Substitutions in a nanobody against a Bacillota acyltransferase

The target was an acyltransferase from Bacillota: MVFSRIRKYLALKRITNQGTNIIIKPPFHIDYDENIKIGNHVYINRGSRLNGHGGIKIGSNVVFGPEVFVWSADHHYDSDTYIPYDEKVIKKIIEIEDNVWIGAHAKILPGIKIEEGAIVAMGSVITKNVPKGAIVGGNPARILKYRDLEKYERLKNEGKYYLKHKYLGNLK

The starting nanobody, numbered sequentially along the chain: EVKLVESGGGLVQPGGSLRLSCAASGSISRLSFMGWYRQTPGKQRDLVADISKYGVAFYGDSVKGRFTISRDNTKNTVYLQMNSLKPEDTAVYYCYGETKSREKYWGQGTQVTVSS

Computed backbone of the complex, before any changes:
Amino acid sequence: MVFSRIRKYLALKRITNQGTNIIIKPPFHIDYDENIKIGNHVYINRGSRLNGHGGIKIGSNVVFGPEVFVWSADHHYDSDTYIPYDEKVIKKIIEIEDNVWIGAHAKILPGIKIEEGAIVAMGSVITKNVPKGAIVGGNPARILKYRDLEKYERLKNEGKYYLKHKYLGNLK
Amino acid sequence: EVKLVESGGGLVQPGGSLRLSCAASGSISRLSFMGWYRQTPGKQRDLVADISKYGVAFYGDSVKGRFTISRDNTKNTVYLQMNSLKPEDTAVYYCYGETKSREKYWGQGTQVTVSS
């Protein structure tokens, strides 16, 4: 109990010290935090599970809803020696770019890239890369529509980032 | 308590390749990451690539697909293979190491020049 609480605190600090305004709400489970890179202004809501065994890169101005699952490694199910898998770990980095919003209960599988400005709808299981500005949903997830990319680029060029705006307001 | 020594810089033509090496000594087991940053005059140091002690590599956007970082634990050395070099890659390249507690260590730097 005390032992695991200290380990959780250290893992949290190693992540939150990487940038400005990084908030990870308890409860959370973070494995291999040394393999997790994160930018500025990131809000990760309660119940998140981050397995960094294969690497996780999170950009800036990123929001996770509650209970998001990010899993960067898999078992070697195609084993020549054992069923259902062997001791080999299949590592596949996950990349979540700037300005991404990941809805509650979404699951991000090993090796996925979610490009800037994308939105992952609540409850989605992401099995393929998500293109810039796409709004995806379902299990397996598919593209539902796109942001207005012209408007997205304008707001980005003007520096209109919500988490940064909120953070600067709170300093007053 | 950690010392980092770079080698392998130099002058190369566009499209060419170079391999940088960084040997670490001292309390190297404390390093969570080793890697490379680069700096052009008038700009801040930018991440080129780093690699965790678990072999997980991260790349800057401008070098992804062209550069490869690797780690030889028996020699306590990290390598940066730089392929398809462009004039824009011209910079001083610094070996970099970071501990779990975010203590940072820097090498002296090695010049890479990509020019005709």

All structures and effects described here are model-based predictions, and none was tested experimentally.

1. The S101N substitution was predicted to spare affinity for the target. Ser101, in the binder's CDR3, had no stable contact, and the longer asparagine only grazed target Arg14. Exchanging one small polar side chain for another at the rim of the interface apparently mattered little, and the starting design remained the reference.

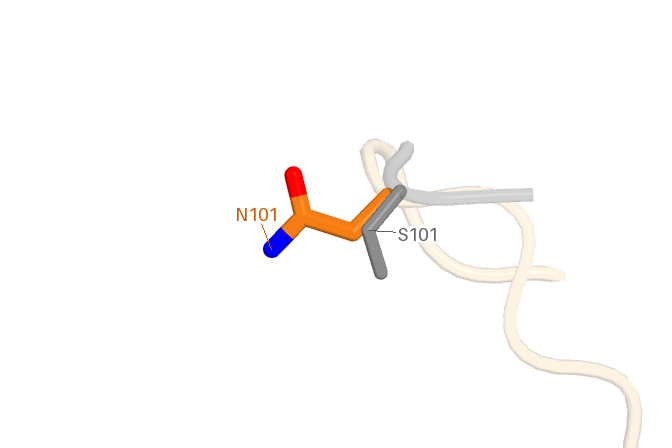
Close-up of S101N, with the old side chain gray and the new one orange; target residues, blue wherever they appear, are too distant to be drawn. Here and below, any dashes link polar atoms that lie close in one sampled model; a bond that most other predictions lack is treated as absent in the text.

2. Within the binder, the V56T/F58Y change greatly decreased predicted affinity. In the reference CDR2, Val56 lay against target Asn35 and Gly54, while Phe58 covered target Asn35, Lys37, Lys57 and Ile93. The variant could not be placed on the target with confidence. Both substitutions introduced a hydroxyl, which is costly to bury without a hydrogen-bond partner, so either could have spoiled this patch. Neither was kept.

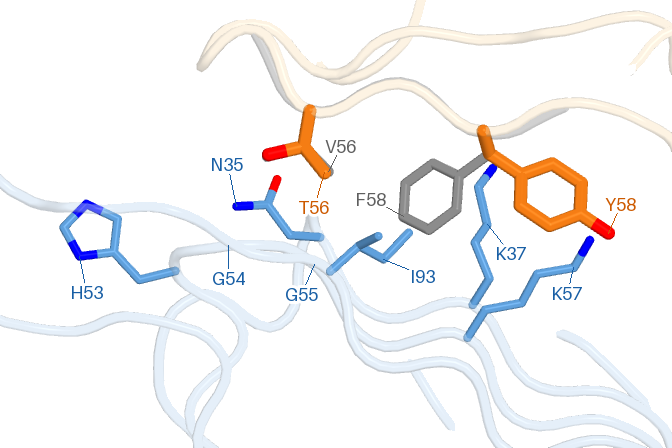
V56T/F58Y laid onto the reference pose, with target residues including Asn35, Lys37, Gly54, Lys57 and Ile93.

3. If I had to sum up the prediction for S52A/F58M/Y59S in a word, it would be worse, and by a wide margin. In CDR2, Ser52 had been hydrogen-bonded to target Asn35, whereas Tyr59 had only brushed target Lys57. Alanine cannot make that side-chain bond, and methionine lacks the flat, rigid face of binder Phe58. Either loss might explain why no reliable pose emerged. The reference stood.

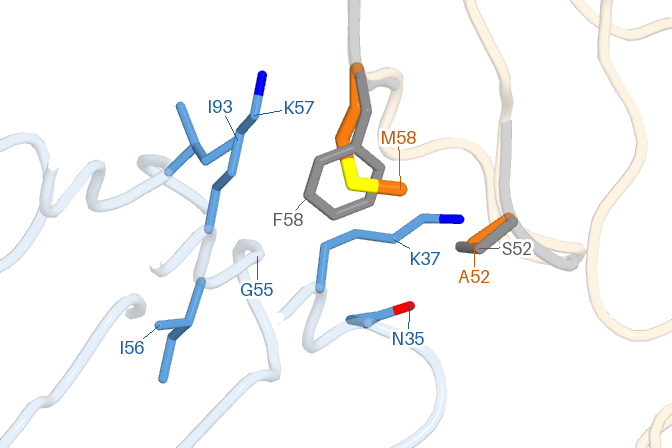
S52A and F58M superimposed on the reference pose, near target Asn35, Lys37, Lys57 and Ile93.

4. After S32L/F58L/Y59W, the modelled affinity was far lower. Leucine in CDR1 removed the hydroxyl of binder Ser32, a hydrogen-bond partner of target Glu34, while CDR2 lost the ring at 58 and gained a bulky indole beside it. With no trustworthy pose, I could not apportion the damage, although keeping position 58 hydrophobic was evidently not enough in this combination. The design was dropped.

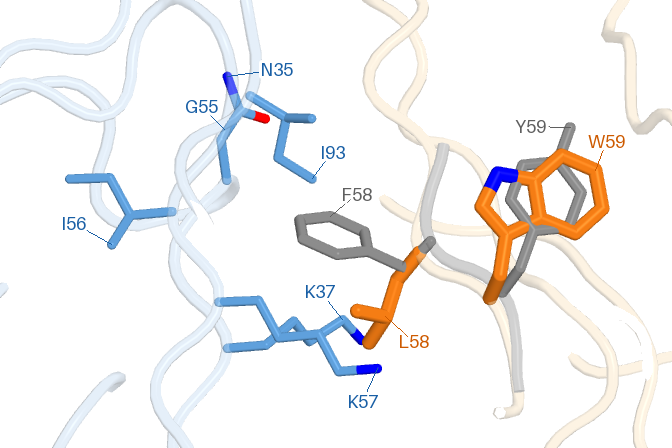
F58L and Y59W laid onto the reference pose, beside target Asn35, Lys37, Lys57 and Ile93.

5. The F33N/F58V/K100A substitutions severely compromised predicted affinity. Phe33 in CDR1 had rested on target Glu34 and Lys37. Lys100 in CDR3 had formed a salt bridge with the same glutamate while lying against the like-charged target Arg14. Side chains were thus shortened in all three binder loops at once, which probably removed too much contact surface. No dependable pose was found, and the reference was unchanged.

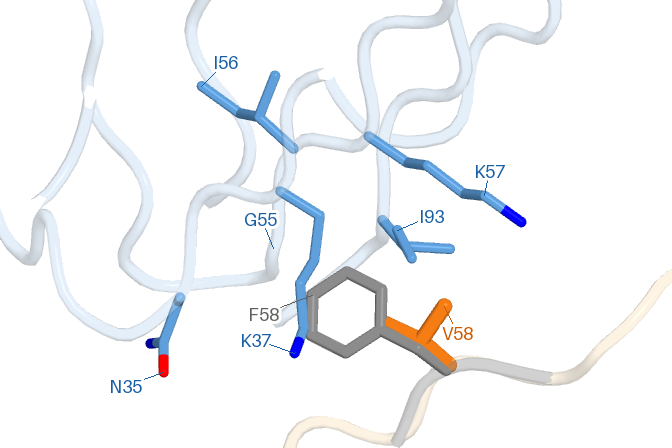
F58V overlaid on the reference pose, with target Asn35, Lys37, Gly55, Ile56, Lys57 and Ile93.

6. Within the binder, the F33T/R102W change sharply decreased computed affinity. Arg102 in CDR3 had made a hydrogen bond to the backbone of target Asn17 and leaned on Gln18 in the same helix. The variant had no convincing placement even though binder Phe58 was intact. Losing the ring of binder Phe33, or forcing a rigid tryptophan against the helix, could each have been responsible. Both substitutions were discarded.

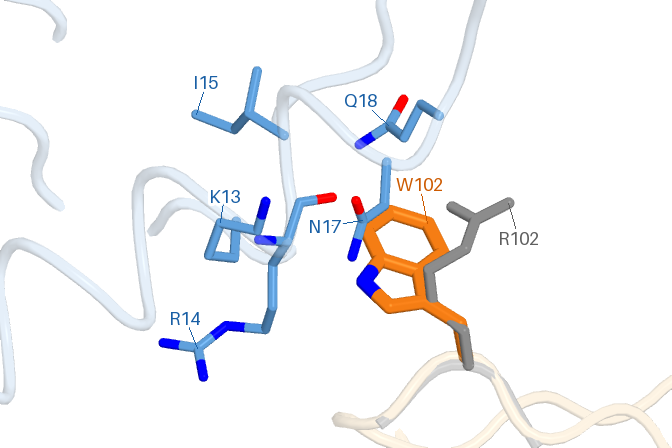
R102W laid onto the reference pose, alongside target Lys13, Arg14, Ile15, Asn17 and Gln18.

7. In a word, the prediction for R102S/E103V was better. Serine at binder position 102 gave up the contacts with target Asn17 and Gln18 and only just reached Arg14, and neither residue at 103 engaged the target steadily. Nearby, binder Lys100 gained a salt bridge to target Asp33, stopped packing against Glu34, and no longer held its charge close to Arg14. I suspect that CDR3 settled into a more favorable electrostatic arrangement, though the two substitutions cannot be credited separately. This design became the reference.

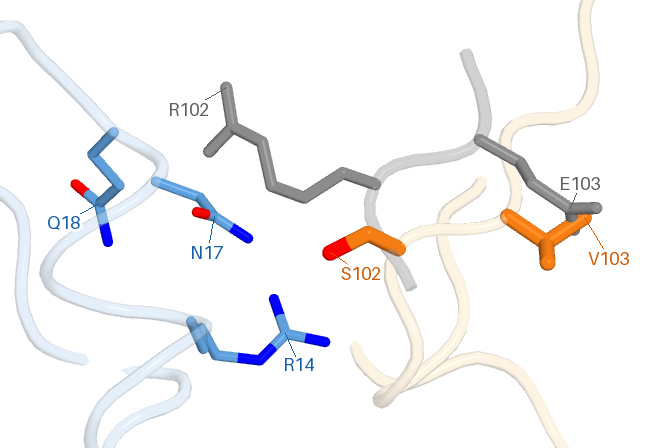
R102S/E103V, with target Arg14, Asn17 and Gln18.

8. After S52Y, the expected affinity was much lower. This single substitution replaced the small binder serine that bonded to target Asn35 with a large aromatic residue, and the complex could no longer be modelled with confidence. Tyrosine also carries a hydroxyl, but several ångströms farther from the backbone, so it probably both missed the bond and crowded the site. Ser52 was retained.

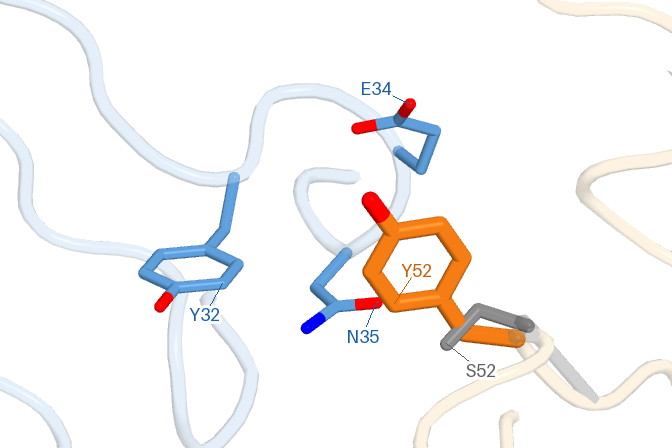
S52Y superimposed on the reference pose, near target Tyr32, Glu34 and Asn35.

9. The F58D/Y59R substitutions were predicted to compromise affinity heavily. An aspartate at binder position 58 might seem a natural partner for target Lys37 and Lys57. Lysines also have long hydrocarbon stems, however, and together with target Ile93 these probably offered a surface better suited to a ring. Arginine at binder position 59 may have added repulsion from target Lys57. There was no reliable pose against which to check either idea, and the reference stayed.

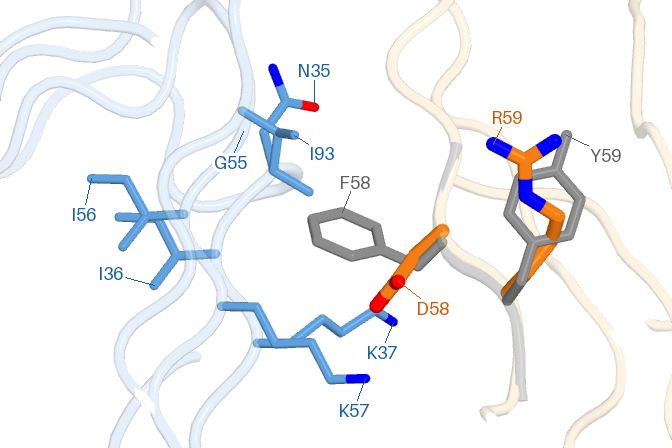
F58D/Y59R laid onto the reference pose, with target residues including Asn35, Lys37, Lys57 and Ile93.

10. Within the binder, the R30S change did not appreciably alter predicted affinity. Neither arginine nor serine at this CDR1 position made a lasting contact with the target, which fits the indifference to so large a change in size and charge. The substitution was not adopted from this design.

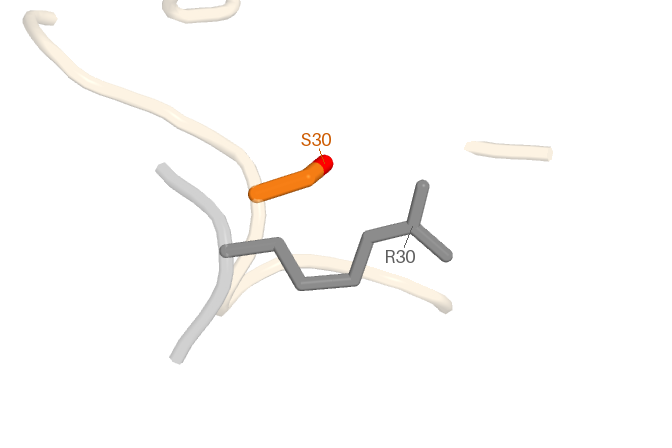
R30S, with no target residue near enough to be drawn.

11. If I had to sum up R30S/E98R/S101N in a word, the computed verdict would be better. In CDR3, Glu98 had scarcely touched target Arg14, whereas Arg98 packed against target Gln18. Binder Asn101 grazed target Asn17, and binder Ser30 stayed out of contact. Other contacts shifted as well: binder Ser32 gained a hydrogen bond to target Glu34, and binder Phe33 and Val56 picked up target Asn35 and Ile93, respectively. In exchange, binder Tyr54 left target Tyr32, binder Phe58 left target Asn35, and binder Lys100 lost its bridge to target Asp33. Since R30S and S101N had each been neutral alone, E98R is a plausible contributor, but it was never isolated and the combination may have mattered. All three went into the new reference.

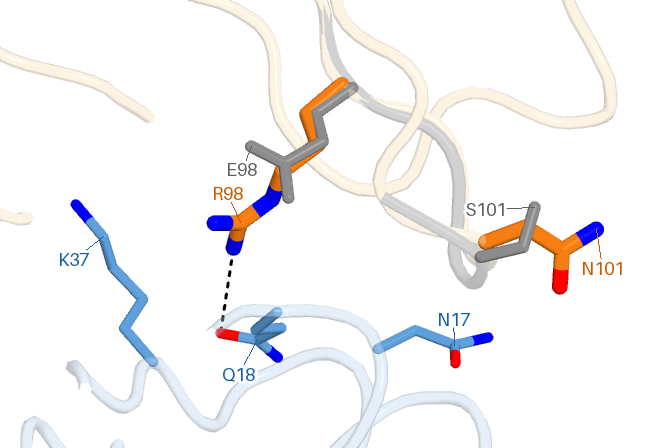
E98R and S101N, with the old binder laid onto the new pose, beside target Asn17, Gln18 and Lys37.

12. After Y54L, the predicted affinity was higher. Tyr54 in CDR2 had been lying against target Glu34 and Asn35, and leucine kept both contacts while adding target Tyr32. The compact, branched side chain probably fitted this loop more closely and gave the target's aromatic ring a nonpolar partner. The gain came despite the loss of the hydrogen bond between binder Ser32 and target Glu34, and Leu54 was carried forward.

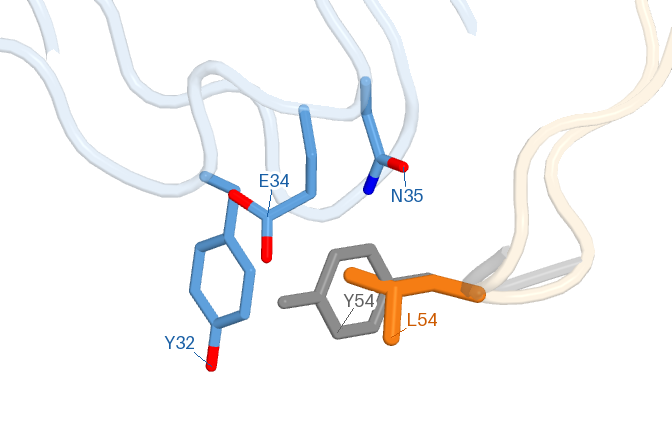
Y54L, with target Tyr32, Glu34 and Asn35.

13. The S32G substitution boosted modelled affinity for the target. By now binder Ser32 had no steady contact, and glycine made none either, so direct contacts did not explain the result. Elsewhere, binder Asp61 was no longer close to the like-charged target Glu95. Glycine's backbone freedom may have let CDR1 relax and the nanobody sit a little differently, but that is conjecture. This design became the reference.

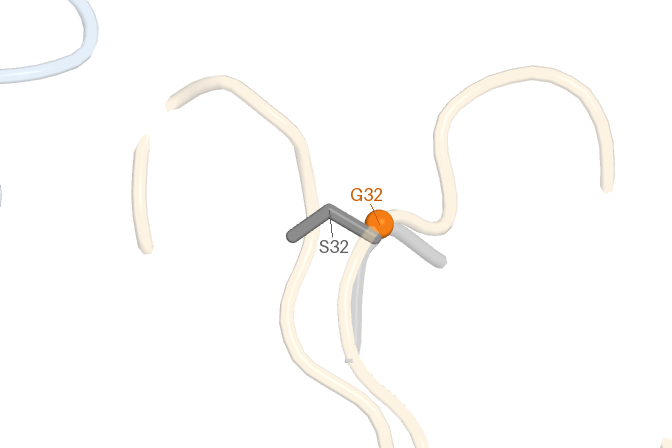
S32G, with no target residue close enough to be shown.

14. Within the binder, the S102N change left predicted affinity about the same. Binder Ser102 had rested against target Asn17, and asparagine kept that contact, added a hydrogen bond to the Asn17 backbone and reached Gln18. An exposed polar group gives up bonds to water when it bonds to a protein, which may be why the extra contacts brought no clear benefit. Ser102 stayed in the reference.

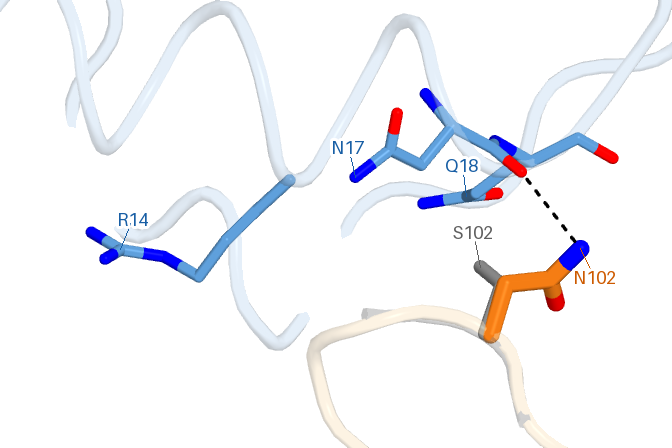
S102N, with target Arg14, Asn17 and Gln18.

15. Summed up briefly, the prediction for V56M/F58Y was far worse. In the reference, binder Val56 sat against target Asn35, Gly54 and Ile93, and binder Phe58 spanned target Lys37, Gly55, Ile56, Lys57 and Ile93. The variant gave no credible pose. Methionine may have been too long for the valine's niche, or the tyrosine hydroxyl may have had no room. F58Y was shared with design 2, which casts suspicion on it, but Val56 changed both times. Neither substitution was kept.

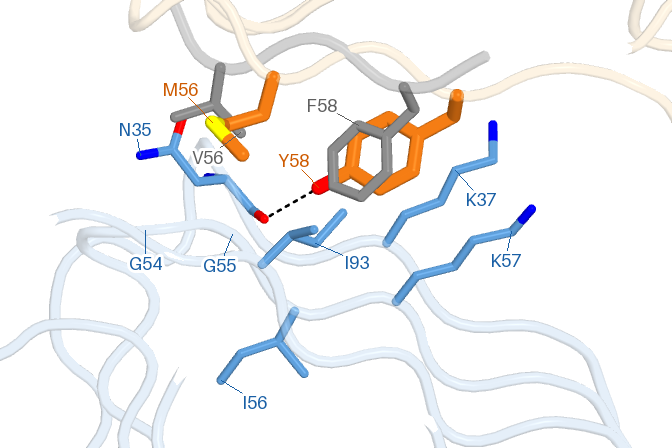
V56M/F58Y, with target residues including Asn35, Lys37, Gly54, Lys57 and Ile93.

16. After R98F, the computed affinity was lower. Binder Arg98 made only glancing contact with target Gln18 and Lys37 in this reference, whereas phenylalanine packed against target Asn17 and Gln18. Lost packing therefore did not account for the decline. A nonpolar ring may have been a poor match for those two amides, or it may have disturbed the base of CDR3. Arg98 was retained.

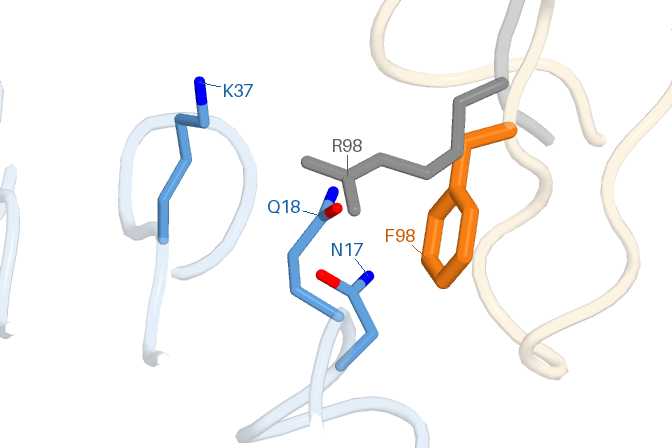
R98F, with target Asn17, Gln18 and Lys37.

The best design overall was design 13, which carried R30S/S32G/Y54L/E98R/S101N/R102S/E103V. It was predicted to bind far better than the starting nanobody, and its interface was modelled with confidence.

Its sequence was: EVKLVESGGGLVQPGGSLRLSCAASGSISSLGFMGWYRQTPGKQRDLVADISKLGVAFYGDSVKGRFTISRDNTKNTVYLQMNSLKPEDTAVYYCYGRTKNSVKYWGQGTQVTVSS

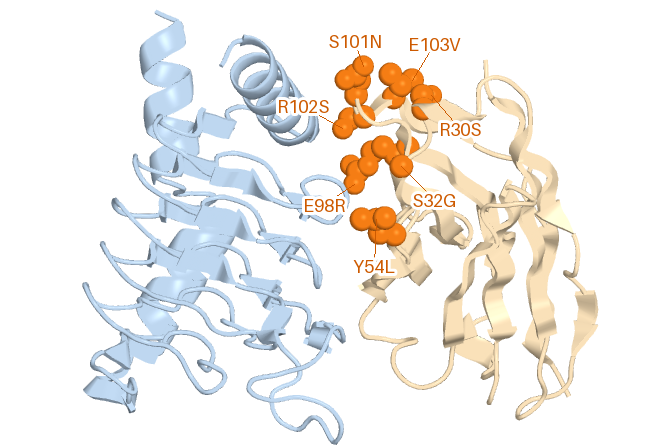
The whole final complex, with the target pale blue, the binder pale orange and the side chains that differ from the start shown as orange spheres.

For this target, the predictions favored a binder built around CDR2, with nonpolar side chains of closely matched size. Binder Leu54 lay on target Tyr32, Glu34 and Asn35, binder Val56 on target Asn35, Gly54 and Ile93, and binder Phe58 across target Lys37, Gly55 to Lys57, and Ile93. Phe33 from CDR1 added a second ring against target Asn35 and Lys37. Three polar links accompanied this packing: a hydrogen bond from the small binder Ser52 to target Asn35, and salt bridges from binder Asp50 to target Lys37 and from framework Lys64 to target Glu95. Neither salt bridge was probed by substitution.

Contact with the target helix was lighter, with binder Lys100 against target Arg14 and binder Ser102 against target Asn17. On the binder, the predictions favored arginine over phenylalanine at 98, serine or asparagine at 102 alongside Val103, and glycine at 32 once the serine there had lost its partner. They disfavored a bulky tyrosine at 52 and every design that replaced Phe33, Val56 or Phe58, although those three were only ever changed together with other residues. The course they favored was to preserve that core and adjust the fit around it, bearing in mind that an added contact did not always raise predicted affinity.